A tryptophan on one strand of the target, a phage head-tail adaptor from Corynebacterium, is the most distinctive residue of the site studied here. The binder is a nanobody (VHH) of 125 residues that surrounds this ring with side chains from CDR1 and CDR3. Both the complexes and the binding outcomes described here come from computation, and none is measured.

Target sequence: MIFTERITILRARIVDGEYGGKEEDWTNPVEIPVTFPVSVQPVGSEETESAASHQVSDKWRVFSEPPNLIEELRPTDRVRVDTWGGIELDVAARPLHWRTEFLAHTECDLEVIRGARRN

Starting nanobody: QVQLVESGGGSVQAGGSLRLSCVASGDTFSIYIFGWFRQAPGKEREGVAALVLSVGYTYYADSVKGRFTVSLDNAKNTVYLQMNSLKPEDTALYYCAAITEYNDLGGVVEGFDYWGQGTQVTVSA

Computed backbone of the complex, before any changes:
Amino acid sequence: MIFTERITILRARIVDGEYGGKEEDWTNPVEIPVTFPVSVQPVGSEETESAASHQVSDKWRVFSEPPNLIEELRPTDRVRVDTWGGIELDVAARPLHWRTEFLAHTECDLEVIRGARRN
Amino acid sequence: QVQLVESGGGSVQAGGSLRLSCVASGDTFSIYIFGWFRQAPGKEREGVAALVLSVGYTYYADSVKGRFTVSLDNAKNTVYLQMNSLKPEDTALYYCAAITEYNDLGGVVEGFDYWGQGTQVTVSA
Repeated sequence: MIFTERITILRARIVDGEYGGKEEDWTNPVEIPVTFPVSVQPVGSEETESAASHQVSDKWRVFSEPPNLIEELRPTDRVRVDTWGGIELDVAARPLHWRTEFLAHTECDLEVIRGARRN
Repeated sequence: QVQLVESGGGSVQAGGSLRLSCVASGDTFSIYIFGWFRQAPGKEREGVAALVLSVGYTYYADSVKGRFTVSLDNAKNTVYLQMNSLKPEDTALYYCAAITEYNDLGGVVEGFDYWGQGTQVTVSA
């Protein structure tokens, strides 16, 4: 695995909603650059199908380069892959942080944002 | 409910090679990471290599990079440590270890939760 991608965490601002609750505002999200390289891989890459299947995965996983942890990442964030022309992905599950004796590393599932969402 | 059994230890001259095996049994589908550790007499246990199963990522301690290789045979639930160009300072008791999904404490995993009994590697000058 090669760690060549750069990502930025995108976090909605929390504003008062029209219906009295709190709402996410994605028009000017907080940007938190990740200061170290990561790897972003399609889920199930070992299951890459024959030439008859050209489907691009809707699901991805980000991996930090050890010994780095992406500790700022939250389940409600998006991730912009800066090295992919700024493509944005939703965080799909709680990040998993490995803080073991000699291996520190974050894994996090990401997914394609379905439908057009206004920022 | 994971059991790990190491084998393949022994005595070898410096510059030689050994391959350690670790057979996993029980709930092997719960395993996220295999690790190899070693402990020399009078020293603290240290990590040697790790294999992250989800992506096949391998990690090596600086002292063994380029000499040691970790691999997995999924069909046999067996992880290997190929040790080449062995040095006397590689002499230690070598342990197989695993991190499982059961060690997930709210998205944070701290430490290996299953350990083998160890296999002795002795490298003579």

Residues are numbered sequentially along each chain, without an antibody numbering scheme. In the starting model, the binder's Y32, I33, I99 and V109 enclose that tryptophan, the target's W98, while the binder's G107 and V109 form backbone hydrogen bonds with the target's H97 and R99. CDR2 covers a largely nonpolar surface made of the target's M1, F3, F63, P66, F102 and L103, and its S54 hydrogen-bonds to the target's E107. From the framework, F37 lies against the target's E101 and F102, and R45 forms a salt bridge with E101. Each mutant carries one or two swaps in the binder and is compared with the working design, the best so far, which is initially the starting nanobody.

The first mutant, Y57->F in CDR2, is predicted to be tolerated, with no gain. The tyrosine rests against the target's M1, F3 and P66, and the phenylalanine keeps F3 and P66 but loses M1. Elsewhere, the binder's D104 picks up a salt bridge with the target's R94. The tyrosine hydroxyl appears dispensable on this nonpolar patch, but removing it brings no advantage, so Y57 stays.

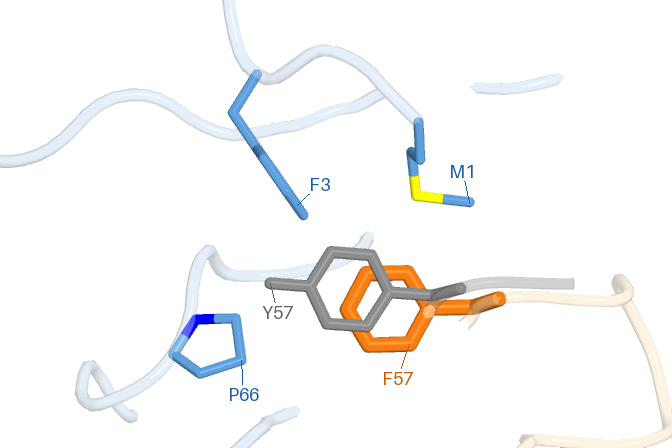
Y57->F beside the target's M1, F3 and P66, with the old side chain gray, the new one orange and the target's residues blue, as in all the close-ups. Throughout, dashed lines are the polar contacts of just the one model drawn; a bond that most other predictions lack is treated as absent in the text.

With I99->H in CDR3, computed binding is essentially unchanged. The isoleucine touches the target's W98 and T100, whereas the more polar histidine touches only W98. The binder's A50 and F112 gain contact with the target's L103, and the hydrogen bond from its S54 to the target's E107 disappears. These gains and losses may offset each other, and the swap is not kept.

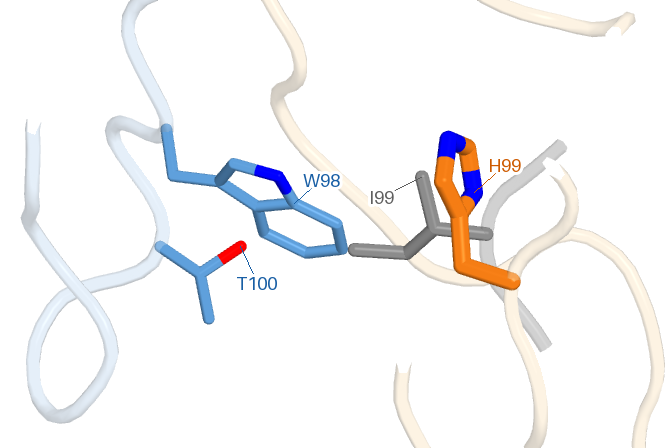
I99->H with the target's W98 and T100.

Y32->W in CDR1 leaves the modelled interface about as good as before. Both aromatic side chains lie against the target's L96 and W98. The larger indole finds no new partner, which suggests that extra ring surface alone adds little here. The working design keeps its tyrosine.

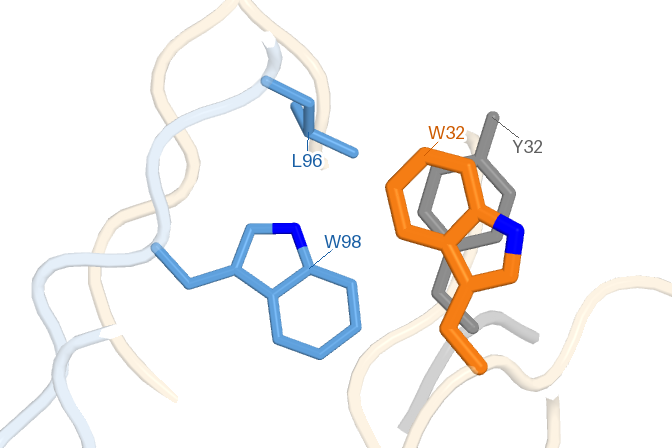
Y32->W with the target's L96 and W98.

For D104->S in CDR3, the predicted effect is neutral. The aspartate only grazes the target's L96, and the serine makes no lasting contact with the target. Little seems to depend on a negative charge at this peripheral position, and the swap is set aside.

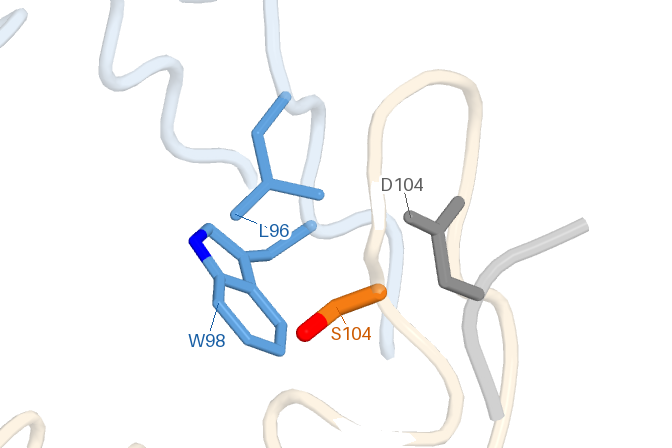
D104->S with the target's L96 and W98.

Y59->M in CDR2 is expected neither to help nor to hurt. The tyrosine spans the target's F102 and L103, while the methionine holds only L103, and the salt bridge between the binder's D104 and the target's R94 appears again. A flexible nonpolar chain can evidently stand in for the ring without improving on it. Y59 remains.

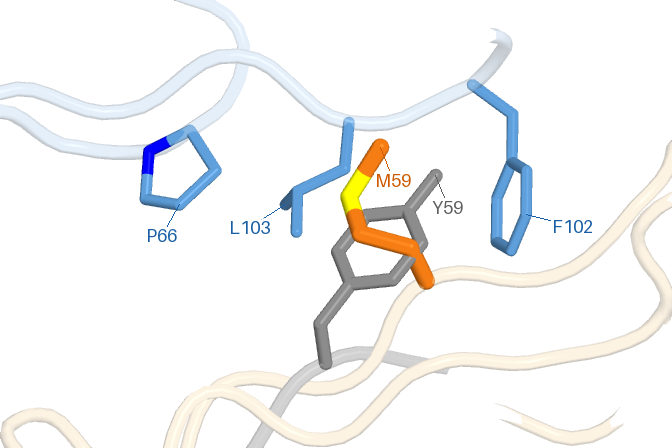
Y59->M with the target's P66, F102 and L103.

The next mutant pairs V108->Y with E110->Q, both in CDR3, and computed binding stays level. The tyrosine retains the valine's contacts with the target's H97 and R99 and reaches out to hydrogen-bond with the target's E71. At binder position 110, the glutamate brushes the target's R99, and the glutamine is similarly marginal, brushing R99 and T100. The binder's D104 also pairs with the target's R94. The added polar contacts yield no net gain, and neither swap is carried forward.

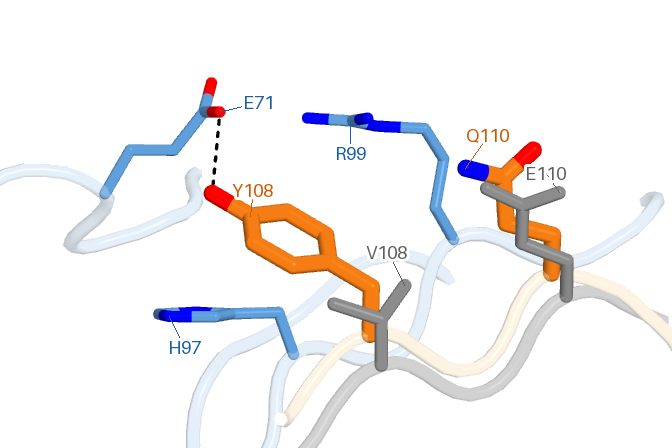
V108->Y and E110->Q with the target's E71, H97 and R99.

When Y32->R in CDR1 is combined with F112->W in CDR3, the modelled interface improves. The arginine gives up the tyrosine's contact with the target's L96, stays against W98 and adds a salt bridge with the target's E107. Arginine suits such a spot because it can lie along an aromatic ring while presenting its charge to a carboxylate. At binder position 112, the phenylalanine simply rests against the target's T100, whereas the tryptophan, whose ring carries an NH donor, hydrogen-bonds to it. The binder's Y59 also gains contact with the target's P66. Either swap or both could account for the improvement, since neither is tested alone. Both enter the working design.

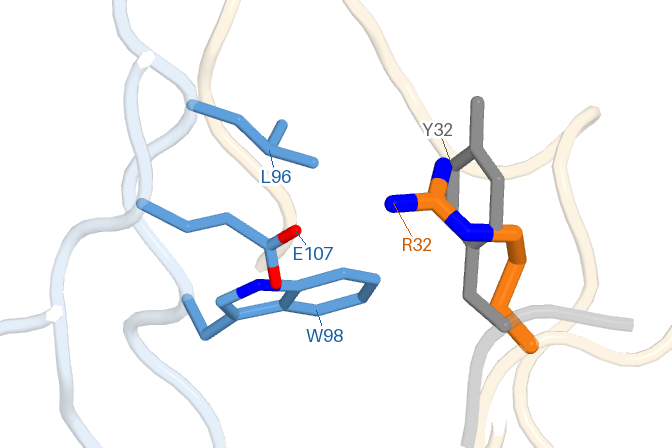
Y32->R with the target's L96, W98 and E107.

On this new background, G106->N in CDR3 is predicted to be tolerated, without benefit. Glycine and asparagine both make only glancing contact with the target's R94. The loop apparently has room for a side chain here, but the amide finds no firm partner, and the glycine is retained.

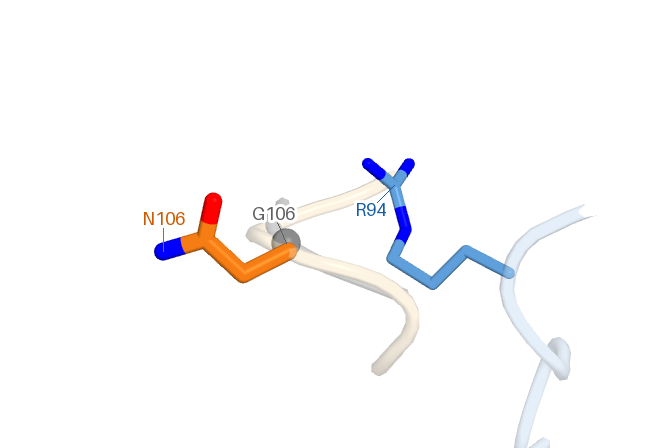
G106->N with the target's R94.

Shortening a CDR3 side chain by I99->V makes no appreciable difference to computed binding. Valine contacts the target's W98 just as isoleucine does, although elsewhere the binder's Y57 loses touch with the target's M1. Together with the histidine mutant, this suggests that several side chains can supply the contact with W98. The isoleucine stays.

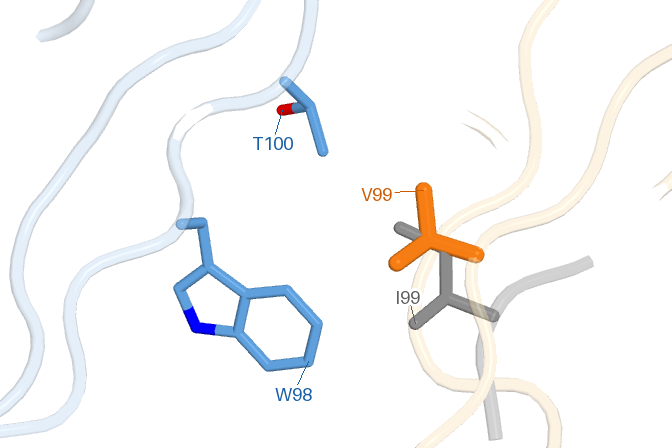
I99->V with the target's W98 and T100.

V108->Y, now on its own, has a neutral predicted effect. In the current model the valine touches the target's H97, and the tyrosine adds R99 and once more hydrogen-bonds to the target's E71. The binder's E110 also forms a salt bridge with the target's R99. Both mutants carrying this tyrosine thus gain contacts without an advantage, possibly because polar bonds at the rim compete with water. The working design is unchanged.

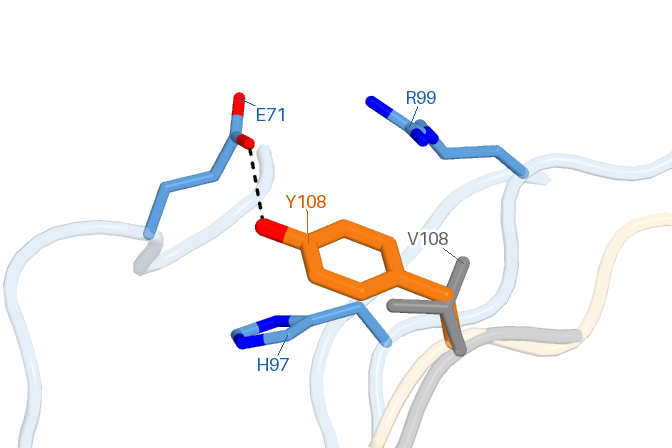
V108->Y with the target's E71, H97 and R99.

Y57->R in CDR2 is predicted to be damaging. The tyrosine covers the target's M1, F3 and P66, but the arginine mutant cannot be placed on the target reliably, so its contacts are unknown. A plausible explanation is that a charged group is poorly accommodated on this nonpolar patch, where uncharged phenylalanine is accepted. The swap is dropped.

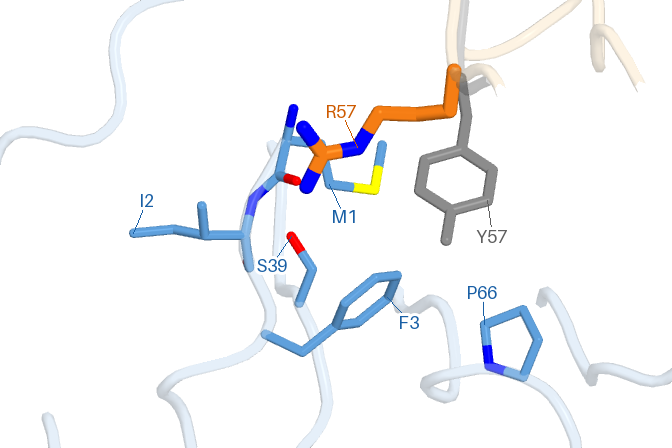
Y57->R, with the mutant laid onto the earlier design's pose, beside the target's M1, I2, F3, S39 and P66.

With V52->I, also in CDR2, computed binding goes up. In the working design the valine only just reaches the target's L103 and E107, whereas the isoleucine sits against the target's L103 and H105. One additional carbon probably fills a small gap while preserving the branched, nonpolar character of the position. I52 joins R32 and W112 in the working design.

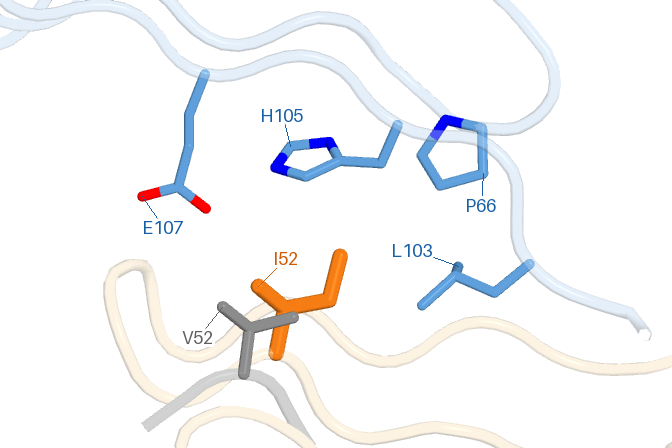
V52->I with the target's P66, L103, H105 and E107.

After Y57->I, the modelled interface holds steady. The isoleucine contacts the target's M1, F3 and P66, the same residues as the tyrosine. The position therefore seems to need nonpolar surface more than an aromatic ring as such. With nothing gained, Y57 is kept.

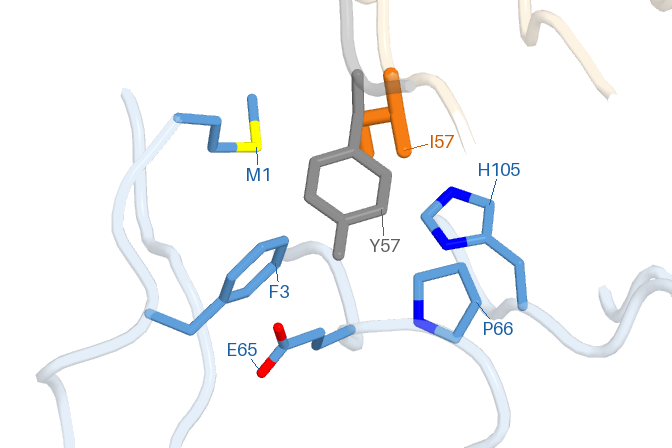
Y57->I with the target's M1, F3, E65, P66 and H105.

The CDR3 double swap G106->D and G107->D is expected to hurt. The binder's D106 makes no sustained contact, where the glycine skims the target's R94. The binder's D107 preserves the backbone hydrogen bond to the target's H97 and adds a salt bridge with R94, so the contacts do not explain the decline. Adjacent negative charges may repel each other, or the loop may need the backbone freedom of glycine, although asparagine is tolerated at 106. The two swaps cannot be judged separately, and both are discarded.

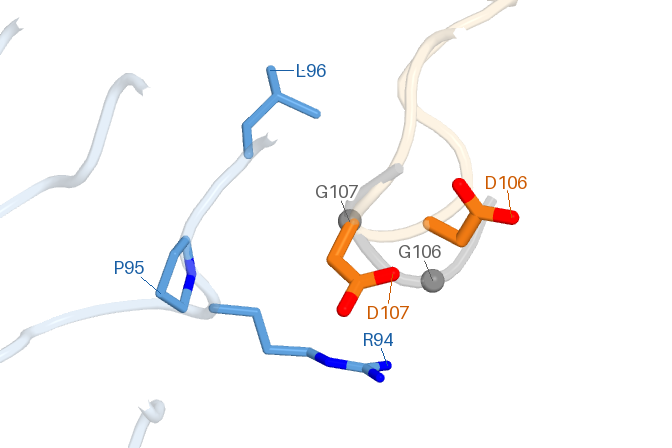
G106->D and G107->D with the target's R94, P95 and L96.

With Y57->K in CDR2, the modelled interface deteriorates sharply. No dependable binding arrangement emerges for the lysine mutant, so nothing can be said about what replaces the tyrosine's contacts with the target's M1, F3 and P66. Phenylalanine and isoleucine are tolerated here while arginine and lysine are not, which points to positive charge as the problem. The tyrosine again stays.

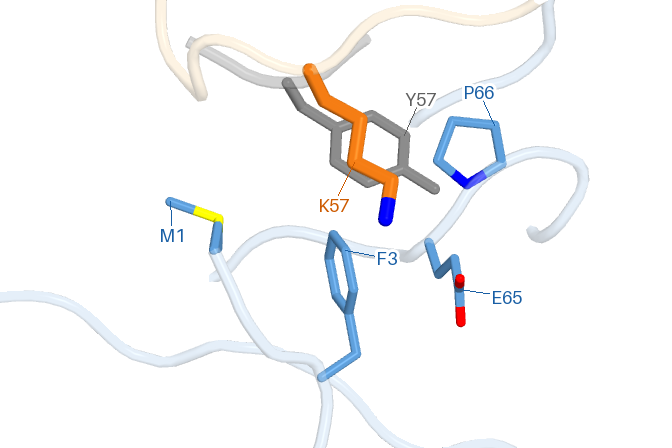
Y57->K with the target's M1, F3, E65 and P66.

D104->E in CDR3 has no clear effect on computed binding. Neither the aspartate nor the longer glutamate holds a contact with the target in these models. As with serine, the position appears to contribute little, and the swap is not adopted.

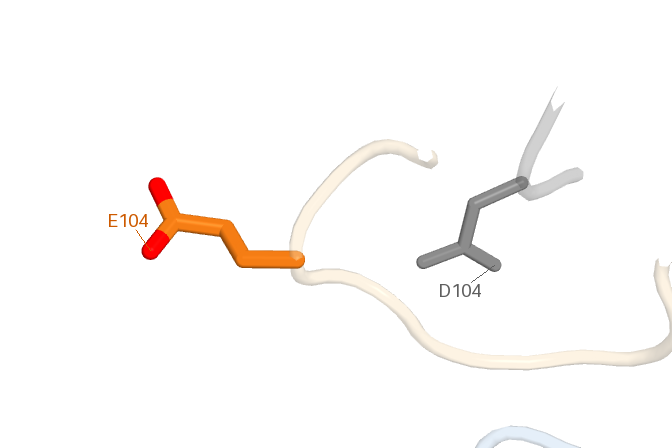
D104->E, with the old binder laid onto the new pose and no target residue close enough to be drawn.

V55->L in CDR2 is predicted to be strongly advantageous. The valine touches the target's M1 and F63. The leucine keeps F63 and exchanges M1 for the target's I2 and F3. Leucine branches one carbon farther from the backbone, and that reach probably lets it settle more deeply among these nonpolar side chains. The swap is carried forward.

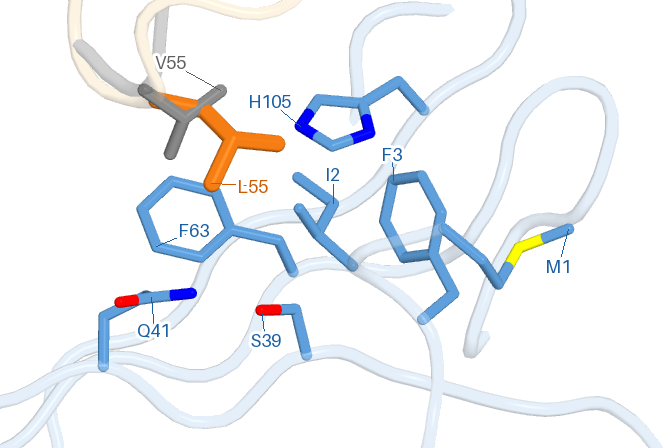
V55->L with the target's M1, I2, F3, S39, Q41, F63 and H105.

This mutant is the best design overall. It carries Y32->R, V52->I, V55->L and F112->W, its computed binding is far better than that of the starting nanobody, and its interface is modelled with confidence. In this model the binder's W112 hydrogen-bonds to both the target's T100 and the backbone of E101. The binder's R32 still lies against W98, but its salt bridge with the target's E107 is no longer seen, so that bond is an uncertain explanation for the earlier gain.

Final nanobody: QVQLVESGGGSVQAGGSLRLSCVASGDTFSIRIFGWFRQAPGKEREGVAALILSLGYTYYADSVKGRFTVSLDNAKNTVYLQMNSLKPEDTALYYCAAITEYNDLGGVVEGWDYWGQGTQVTVSA

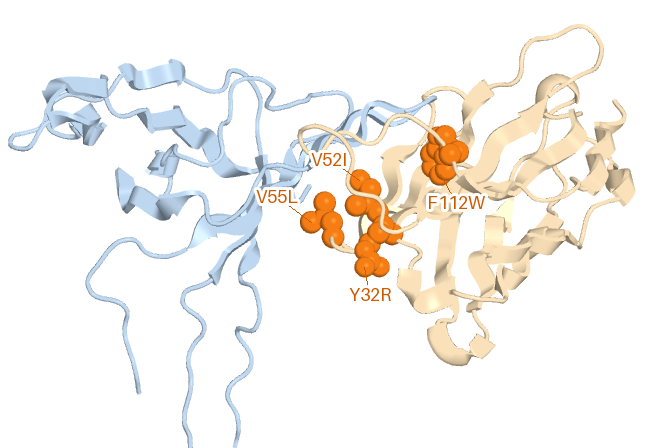
The whole final complex, with the target pale blue, the binder pale orange and the side chains that differ from the start shown as orange spheres.

For this target, the predictions favor close nonpolar packing from CDR2. The clearest gains come from slightly longer aliphatic side chains: leucine at binder position 55 against the target's I2, F3 and F63, and isoleucine at 52 against its L103 and H105. Binder position 57 calls for an uncharged, hydrophobic side chain over the target's F3 and P66, and position 59 accepts tyrosine or methionine over L103. The target's W98 stays enclosed by binder residues 32, 33, 99 and 109, and arginine at 32 with tryptophan at 112 is favored as a pair. The best model also preserves the backbone hydrogen bonds from the binder's G107 and V109 to the target's H97 and R99, the bond from S54 to the target's E107, and the framework contacts of F37 and R45 around the target's E101 and F102, although these are not tested in isolation.

The predictions argue against arginine or lysine at binder position 57 and against paired aspartates at 106 and 107. They show no reward for the swaps tried at 104, 108 and 110, even where new hydrogen bonds or salt bridges appear at the edge of the site.